# Designing a minibinder for a DNA-N1-methyladenine dioxygenase

The surface this binder covers is mostly loops and short stretches of strand, with arginines scattered among exposed backbone and nonpolar side chains. It belongs to a DNA-N1-methyladenine dioxygenase from Pseudonocardiales, possibly one domain of the full protein.

Target sequence: MTTAWTPSLFGGGETAEDPGVDPAVVPRRIVLDERSWVDLAPAWITGADAWFDAIVAQAPWNQRRRRMYDQEVMEPRLTCGWRIDEAPDPMPAVADALSRHYGVRFDRVGCNYYRHGDDSVAWHGDRVRFTHEAPIVAIVSLGAERRFGLRPLGGGASTRLTVAGGDLLVMGGRCQHDWQHTVPKWPGAGPRVSVTFRHDDPGPRP

Starting binder: GLSLMQQLFMALEMYQNVGADDDGDEDEAAEEAKSAALRTEMSELLARMGYKPKDPAEAVRMAMEMKEEAERQ

This is the structural model for those sequences.
Amino acid sequence: MTTAWTPSLFGGGETAEDPGVDPAVVPRRIVLDERSWVDLAPAWITGADAWFDAIVAQAPWNQRRRRMYDQEVMEPRLTCGWRIDEAPDPMPAVADALSRHYGVRFDRVGCNYYRHGDDSVAWHGDRVRFTHEAPIVAIVSLGAERRFGLRPLGGGASTRLTVAGGDLLVMGGRCQHDWQHTVPKWPGAGPRVSVTFRHDDPGPRP
Amino acid sequence: GLSLMQQLFMALEMYQNVGADDDGDEDEAAEEAKSAALRTEMSELLARMGYKPKDPAEAVRMAMEMKEEAERQ
């Protein structure tokens, strides 16, 4: 009996591009309010599926505990992170592209792995809001589609977006101060990784 | 009983989870009503603790900052 050799089932070998930024795709701005914005760039990452497969298989995933009132609970997602000078390819090149576009130095990267639709993150603002007046947070999505929610802190209309593998979503201005964001549970969702770039320098003035 | 700080953190936790478990069928108006009630509860709790948030957004921001400070310790 002869066993046929089969290339990788996930898009395979020589035809997969190295993951990277598509230079033809320019982010488009959506104004949330007078001082808050998001940028969207669909399919900003080339080779996104190959990157997804590699990062799921190779990243040092961990599951955090957090204090919930008087108990410890497991966060409903896996995480890992690096300083950019220690991050695996293509993260440094992606951070360089973001830094040139936004005028800040993205020097940290954190990943969330939503293994299935029951993995999620509740409404929050990123902790960088405590050290920056106008922090810029850039999120690359890999893998399956998920909903991404945005809402103002004081009330008013919320917005829900669908983010797909390869998409870039960037939050800027007062978005971390005056708005919250979420990845809600979504029954039947496939696995997704978010790759989030953050900066320590103060960023643009609002 | 729960302390006022514990009640504030519970209200914030509930606020952060409005709509997080429902993904298709709940009316957005109903979700906003739940959120508004929780923002009011956080404002009232902060007032009982001696703080004076100027609006609901400040109340939520104060609650978030206090929770994050507690977690650093």

The binder has 73 residues and three helices. All structures and binding changes here come from a computer model's assessment of predicted interfaces, and none is measured. Each design edits the best binder so far, called the reference, and is compared with it.

1. For predicted binding, L2F with Q6R is very harmful. The binder's Leu2 and Gln6, near its N-terminus, both rest against target Tyr69. The larger replacements may crowd that ring, but the model cannot place this variant reliably. The starting binder remains the reference.

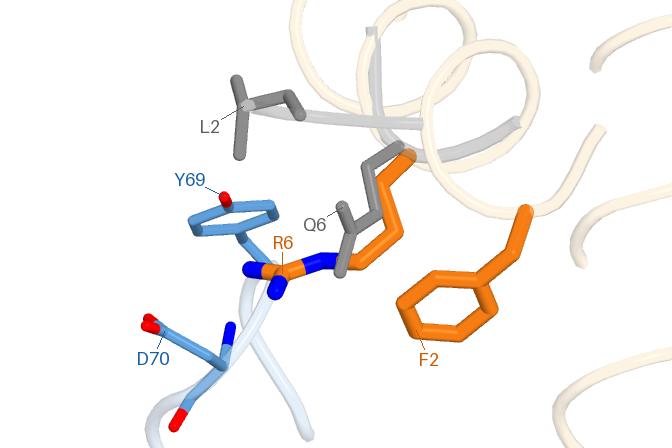
L2F and Q6R overlaid on the reference pose near target Tyr69 and Asp70, with old side chains gray, new ones orange and target residues blue. Each close-up shows one of several predicted models, with close polar atoms joined by dashes; the discussion ignores those that don't recur across predictions.

2. The computed binding call for Q6D, E13Y, A20F and R39Q is a loss. Tyrosine cannot reproduce binder Glu13's salt bridge to target Arg66, and phenylalanine adds bulk where binder Ala20 meets the backbone of target Lys185. With no dependable pose, neither can be singled out.

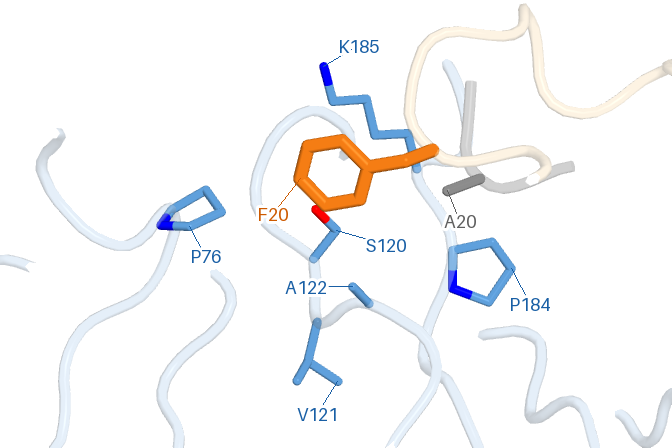
A20F near target Ser120, Ala122 and Lys185.

3. Y15Q probably improves binding, the model predicts. In helix 1, binder Tyr15 lies against target Arg151 and hydrogen-bonds to Leu153's backbone. Glutamine gives these up, keeps the backbone bond to Arg151 and reaches target Gln180, while binder Val18 also bonds to Arg151. A flexible polar side chain may fit better here. This becomes the reference.

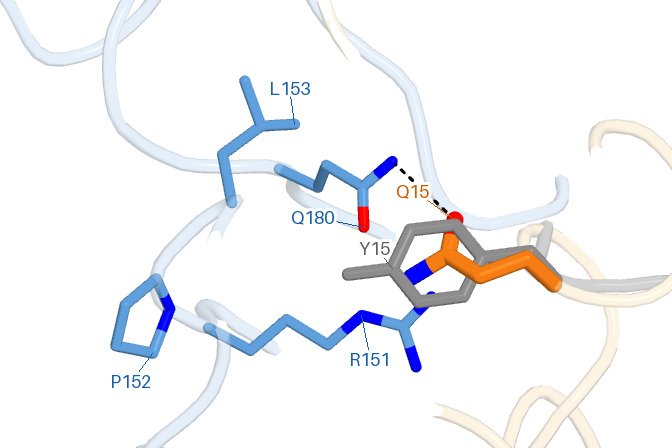
Y15Q among target Arg151, Leu153 and Gln180.

4. Together, N17W, V18F, R61H and K67D are predicted to be very harmful. Binder Val18 makes backbone bonds to target Trp123 and Arg151, and Arg61 in helix 3 pairs with target Asp178. Histidine is shorter and usually neutral, but no credible pose emerges to identify a culprit.

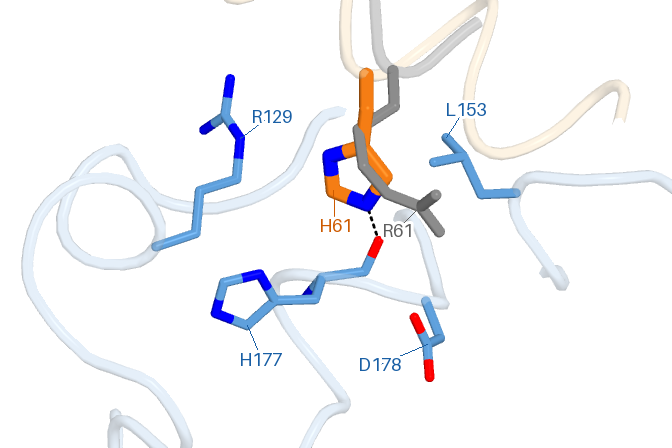
R61H near target Leu153, His177 and Asp178.

5. The predicted call for A20E is a loss. This binder loop residue keeps its backbone bond to target Lys185 and adds a hydrogen bond to Ser120. However, binder Gln15 switches from target Gln180 to Arg151, and binder Val18 loses its Arg151 bond. The glutamate seems to unsettle its neighbors.

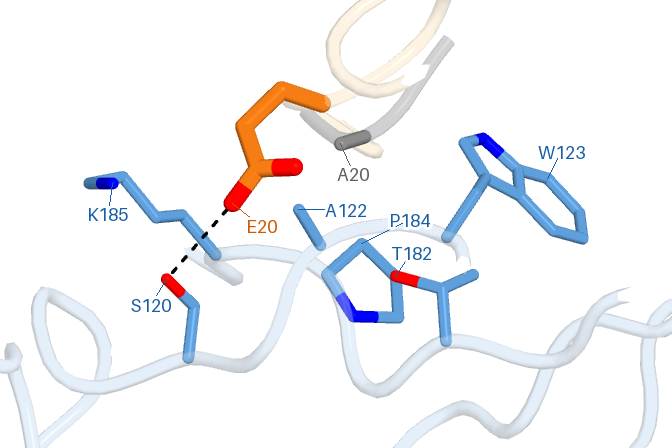
A20E between target Ser120, Ala122 and Lys185.

6. R39I with S43T, both in helix 2, probably improves modelled binding. Ile39 loses the arginine's hydrogen bond to target Gly154 but still lies against it, while position 43 makes no lasting contact. Binder Glu32 and Pro56 now touch target Gly156 and Gly154, suggesting a closer fit that outweighs contacts lost by binder Gln15 and Gln16. Both edits enter the reference.

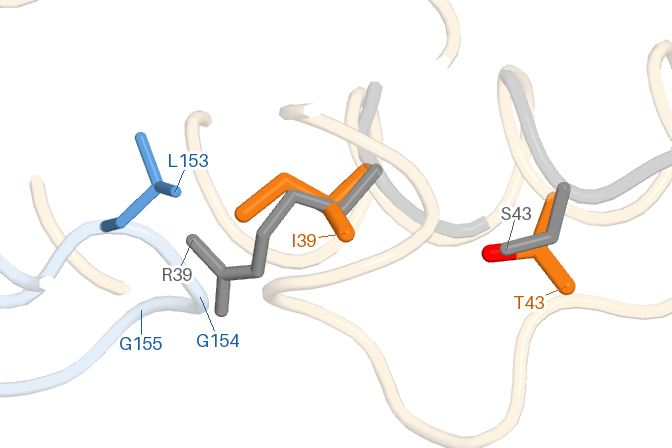
R39I and S43T by target Leu153, Gly154 and Gly155.

7. For computed binding, E28R with E68I is very harmful. Binder Glu28 grazes target Arg160, and Glu68 forms a salt bridge with target Arg127. Putting a positive charge near one arginine and removing the other's partner could both hurt, though the pose is too uncertain to tell.

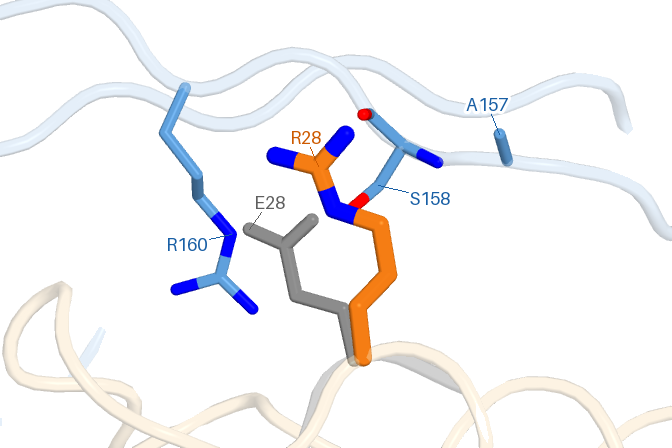
E28R overlaid on the reference pose near target Ser158 and Arg160.

8. The modelled call for D22L with R61K is a loss. In the binder's loop, Leu22 forfeits the aspartate's salt bridges to target Arg147 and Arg160. Lys61 still touches target Leu153 but loses the links to His177 and Asp178, so positive charge alone appears not to replace arginine's reach.

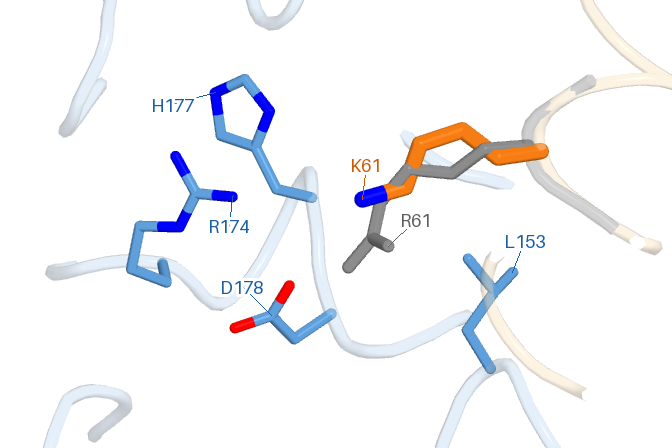
R61K among target Leu153, Arg174, His177 and Asp178.

9. Q15F with E44I is expected to impair binding severely. Binder Gln15 bonds through its backbone to target Arg151, whereas Glu44 has no regular partner. Phenylalanine offers no polar group to this polar site, but without a trustworthy pose that explanation is tentative.

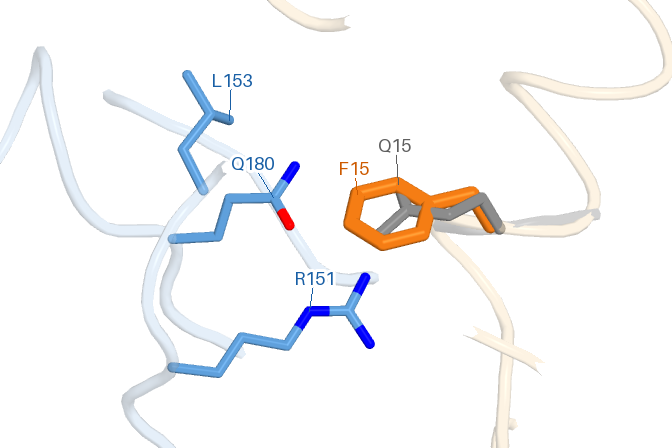
Q15F overlaid on the reference pose near target Arg151, Leu153 and Gln180.

10. For predicted binding, E13D is harmful. Binder Glu13, in helix 1, forms a salt bridge with target Arg66, while aspartate only brushes Arg66 and Met68. The charge is unchanged, so the missing methylene probably leaves it short of its partner.

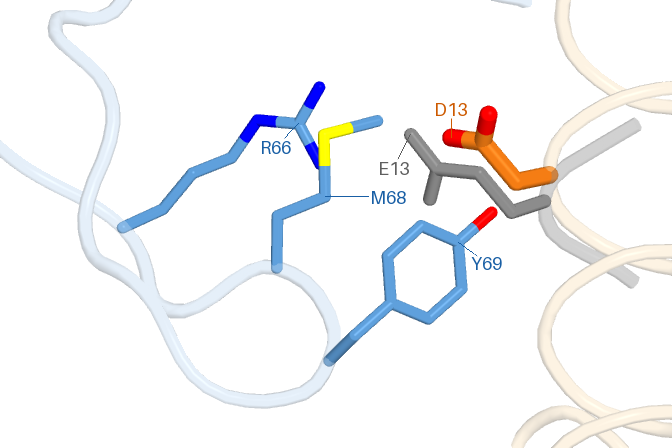
E13D near target Arg66, Met68 and Tyr69.

11. The computed call for R61Y with E68K is a large loss. The edits remove helix 3's salt bridges to target Asp178 and Arg127, and the model finds no convincing pose. Either edit, or both, could be responsible.

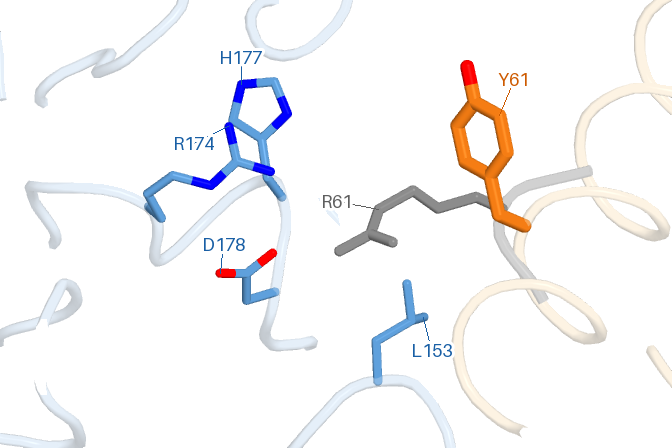
R61Y by target Leu153, His177 and Asp178.

12. A20V, D27T, E31L and R48Q together probably improve predicted binding. Binder Val20 keeps the backbone bond to target Lys185 and adds nonpolar contact with Ala122, while binder Asp21 gains a salt bridge to Lys185. Leu31 gives up the glutamate's bridge to target Arg160, and positions 27 and 48 stay clear. Valine's fit is plausible as a cause but is not isolated. All four edits carry forward.

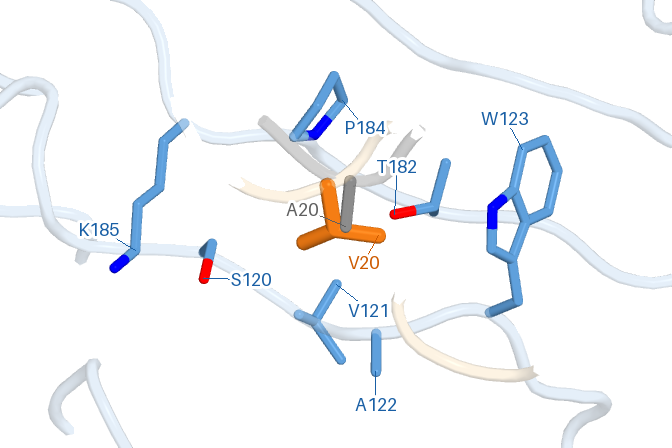
A20V between target Ala122, Trp123 and Lys185.

13. In the model, M10I, N17Q, D22G and I39T are inconsequential for binding. Ile10 touches target Tyr69 as methionine does, and position 17 stays peripheral. Gly22 loses close contact with target Pro187 but removes a negative charge near Asp118, and Thr39 eases away from target Gly154. Small effects may cancel, and the reference stands.

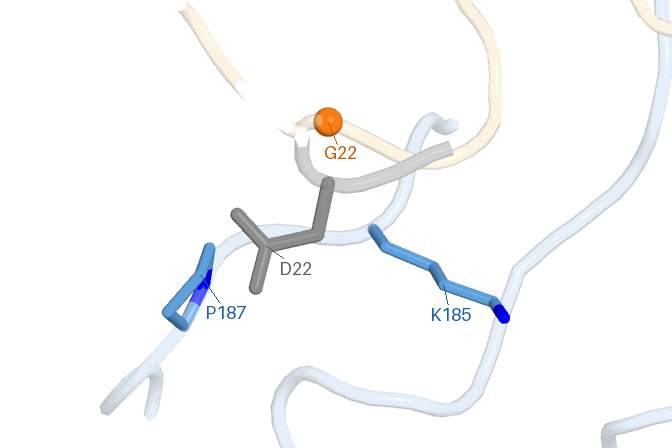
D22G near target Lys185 and Pro187.

14. The predicted call for Q15R with E26A is a gain. Binder Arg15 keeps the backbone bond to target Arg151, lies along its side chain and hydrogen-bonds to the backbone of Pro152 and Leu153. These contacts apparently outweigh the like charges, though Ala26, which has no lasting contact, might help indirectly. This is the new reference.

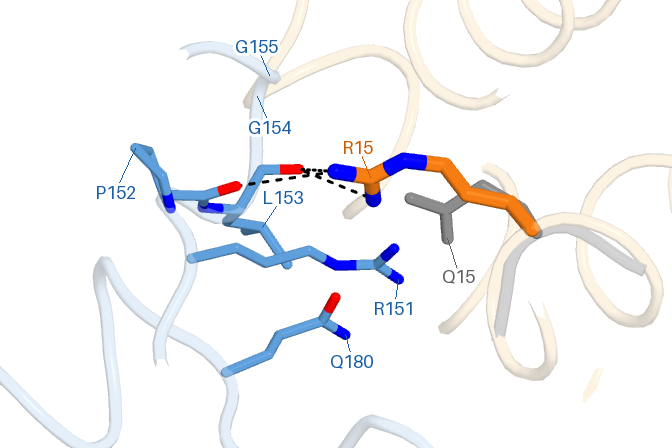
Q15R beside target Arg151, Pro152 and Leu153.

15. R15Y, N17E, V20Q and I39Q are predicted to impair binding greatly. Tyr15 loses the bonds to target Pro152 and Leu153. Gln20 trades target Ala122 and Lys185 for Thr182 and Pro184, and binder Asp21 loses its salt bridge. Gln39 still touches target Gly154, and Glu17's new bridge to target Arg66 evidently cannot compensate.

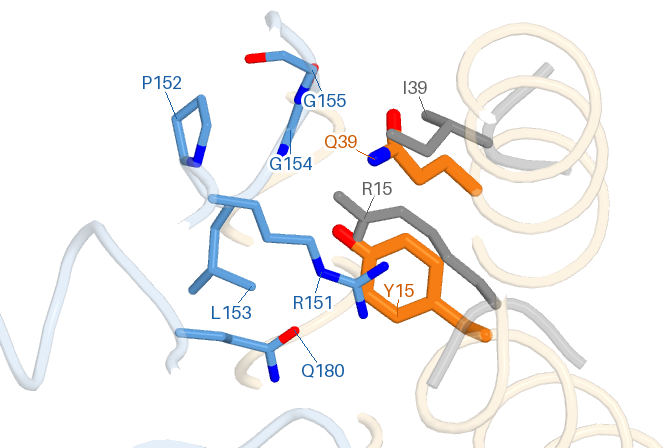
R15Y and I39Q near target Arg151, Leu153 and Gly154.

16. For computed binding, D22L with E68K is inconsequential. Binder Asp22 now has no stable partner, and leucine settles against target Lys185, Trp186 and Pro187, while Lys68 loses the bridge to target Arg127. The effects may offset. This also casts suspicion on the Arg61 edits in designs 8 and 11, although the reference has changed since.

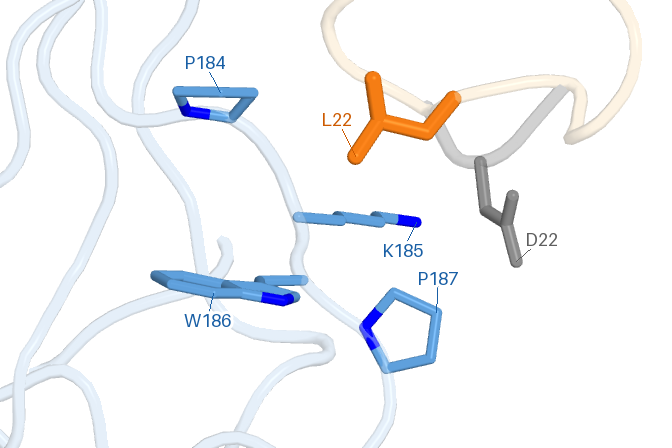
D22L near target Lys185, Trp186 and Pro187.

17. The modelled call for V20Y with R72Q is a loss. Binder Tyr20 keeps the backbone bond to target Lys185, spreads across Ser120, Val121 and Ala122, and hydrogen-bonds to Ser120. Position 72 stays off the target. The contacts do not explain the decline, though the ring may strain the loop.

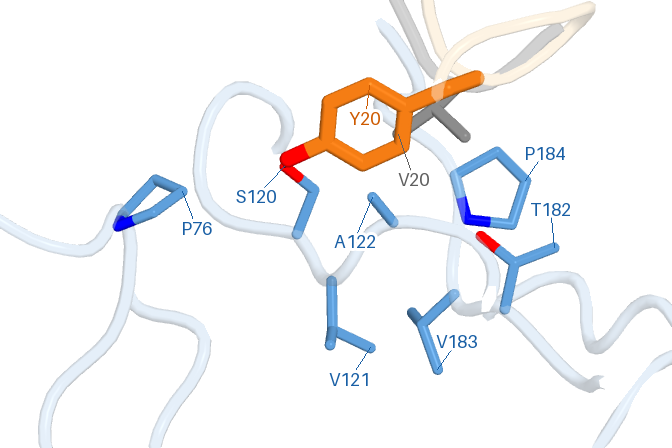
V20Y near target Ser120, Val121 and Ala122.

18. Q6I, V18I, E28W and V60L probably impair binding, according to the model. Ile6 leaves target Tyr69, while Ile18 and Leu60 keep their contacts with target Trp123 and Leu153. Trp28 still touches target Arg160 but loses the glutamate's salt bridge and its bond to Ser158, and binder Glu32 loses Gly156 and Ala157. Those polar losses are the likeliest cause.

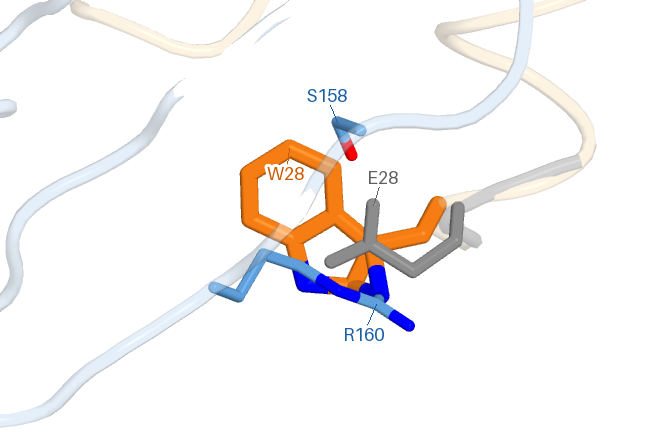
E28W near target Ser158 and Arg160.

The best binder overall is design 14, predicted to bind far better than the start and with a confidently modelled interface. Its net edits are Y15R, A20V, E26A, D27T, E31L, R39I, S43T and R48Q.

Final binder: GLSLMQQLFMALEMRQNVGVDDDGDATEAALEAKSAALITEMTELLAQMGYKPKDPAEAVRMAMEMKEEAERQ

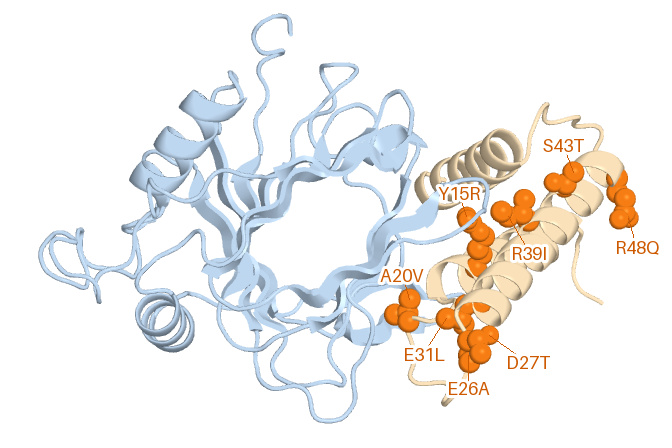
The final complex, with the target pale blue, the binder pale orange and side chains that differ from the start as orange spheres.

For this target, the predictions favor long charged side chains with specific partners: binder Glu13 for target Arg66, Glu28 for Ser158 and Arg160, and Arg61 for His177 and Asp178. Binder position 15 does best with a flexible hydrogen-bond donor, especially arginine reaching the backbone of target Pro152 and Leu153. Binder Gln16 and Val18 hold target Trp123 through their backbones.

The favored design has a small nonpolar valine at binder position 20, against target Ala122, with Asp21 pairing with target Lys185. Binder Ile39, Pro56 and Val60 cover target Leu153 and Gly154, while binder positions 10, 22 and 68 appear more forgiving. The predictions argue against shortening Glu13, replacing Glu28 or Arg61, using aromatic rings at 15, and putting large or charged side chains at 20, though only E13D, Y15Q and A20E were tested alone.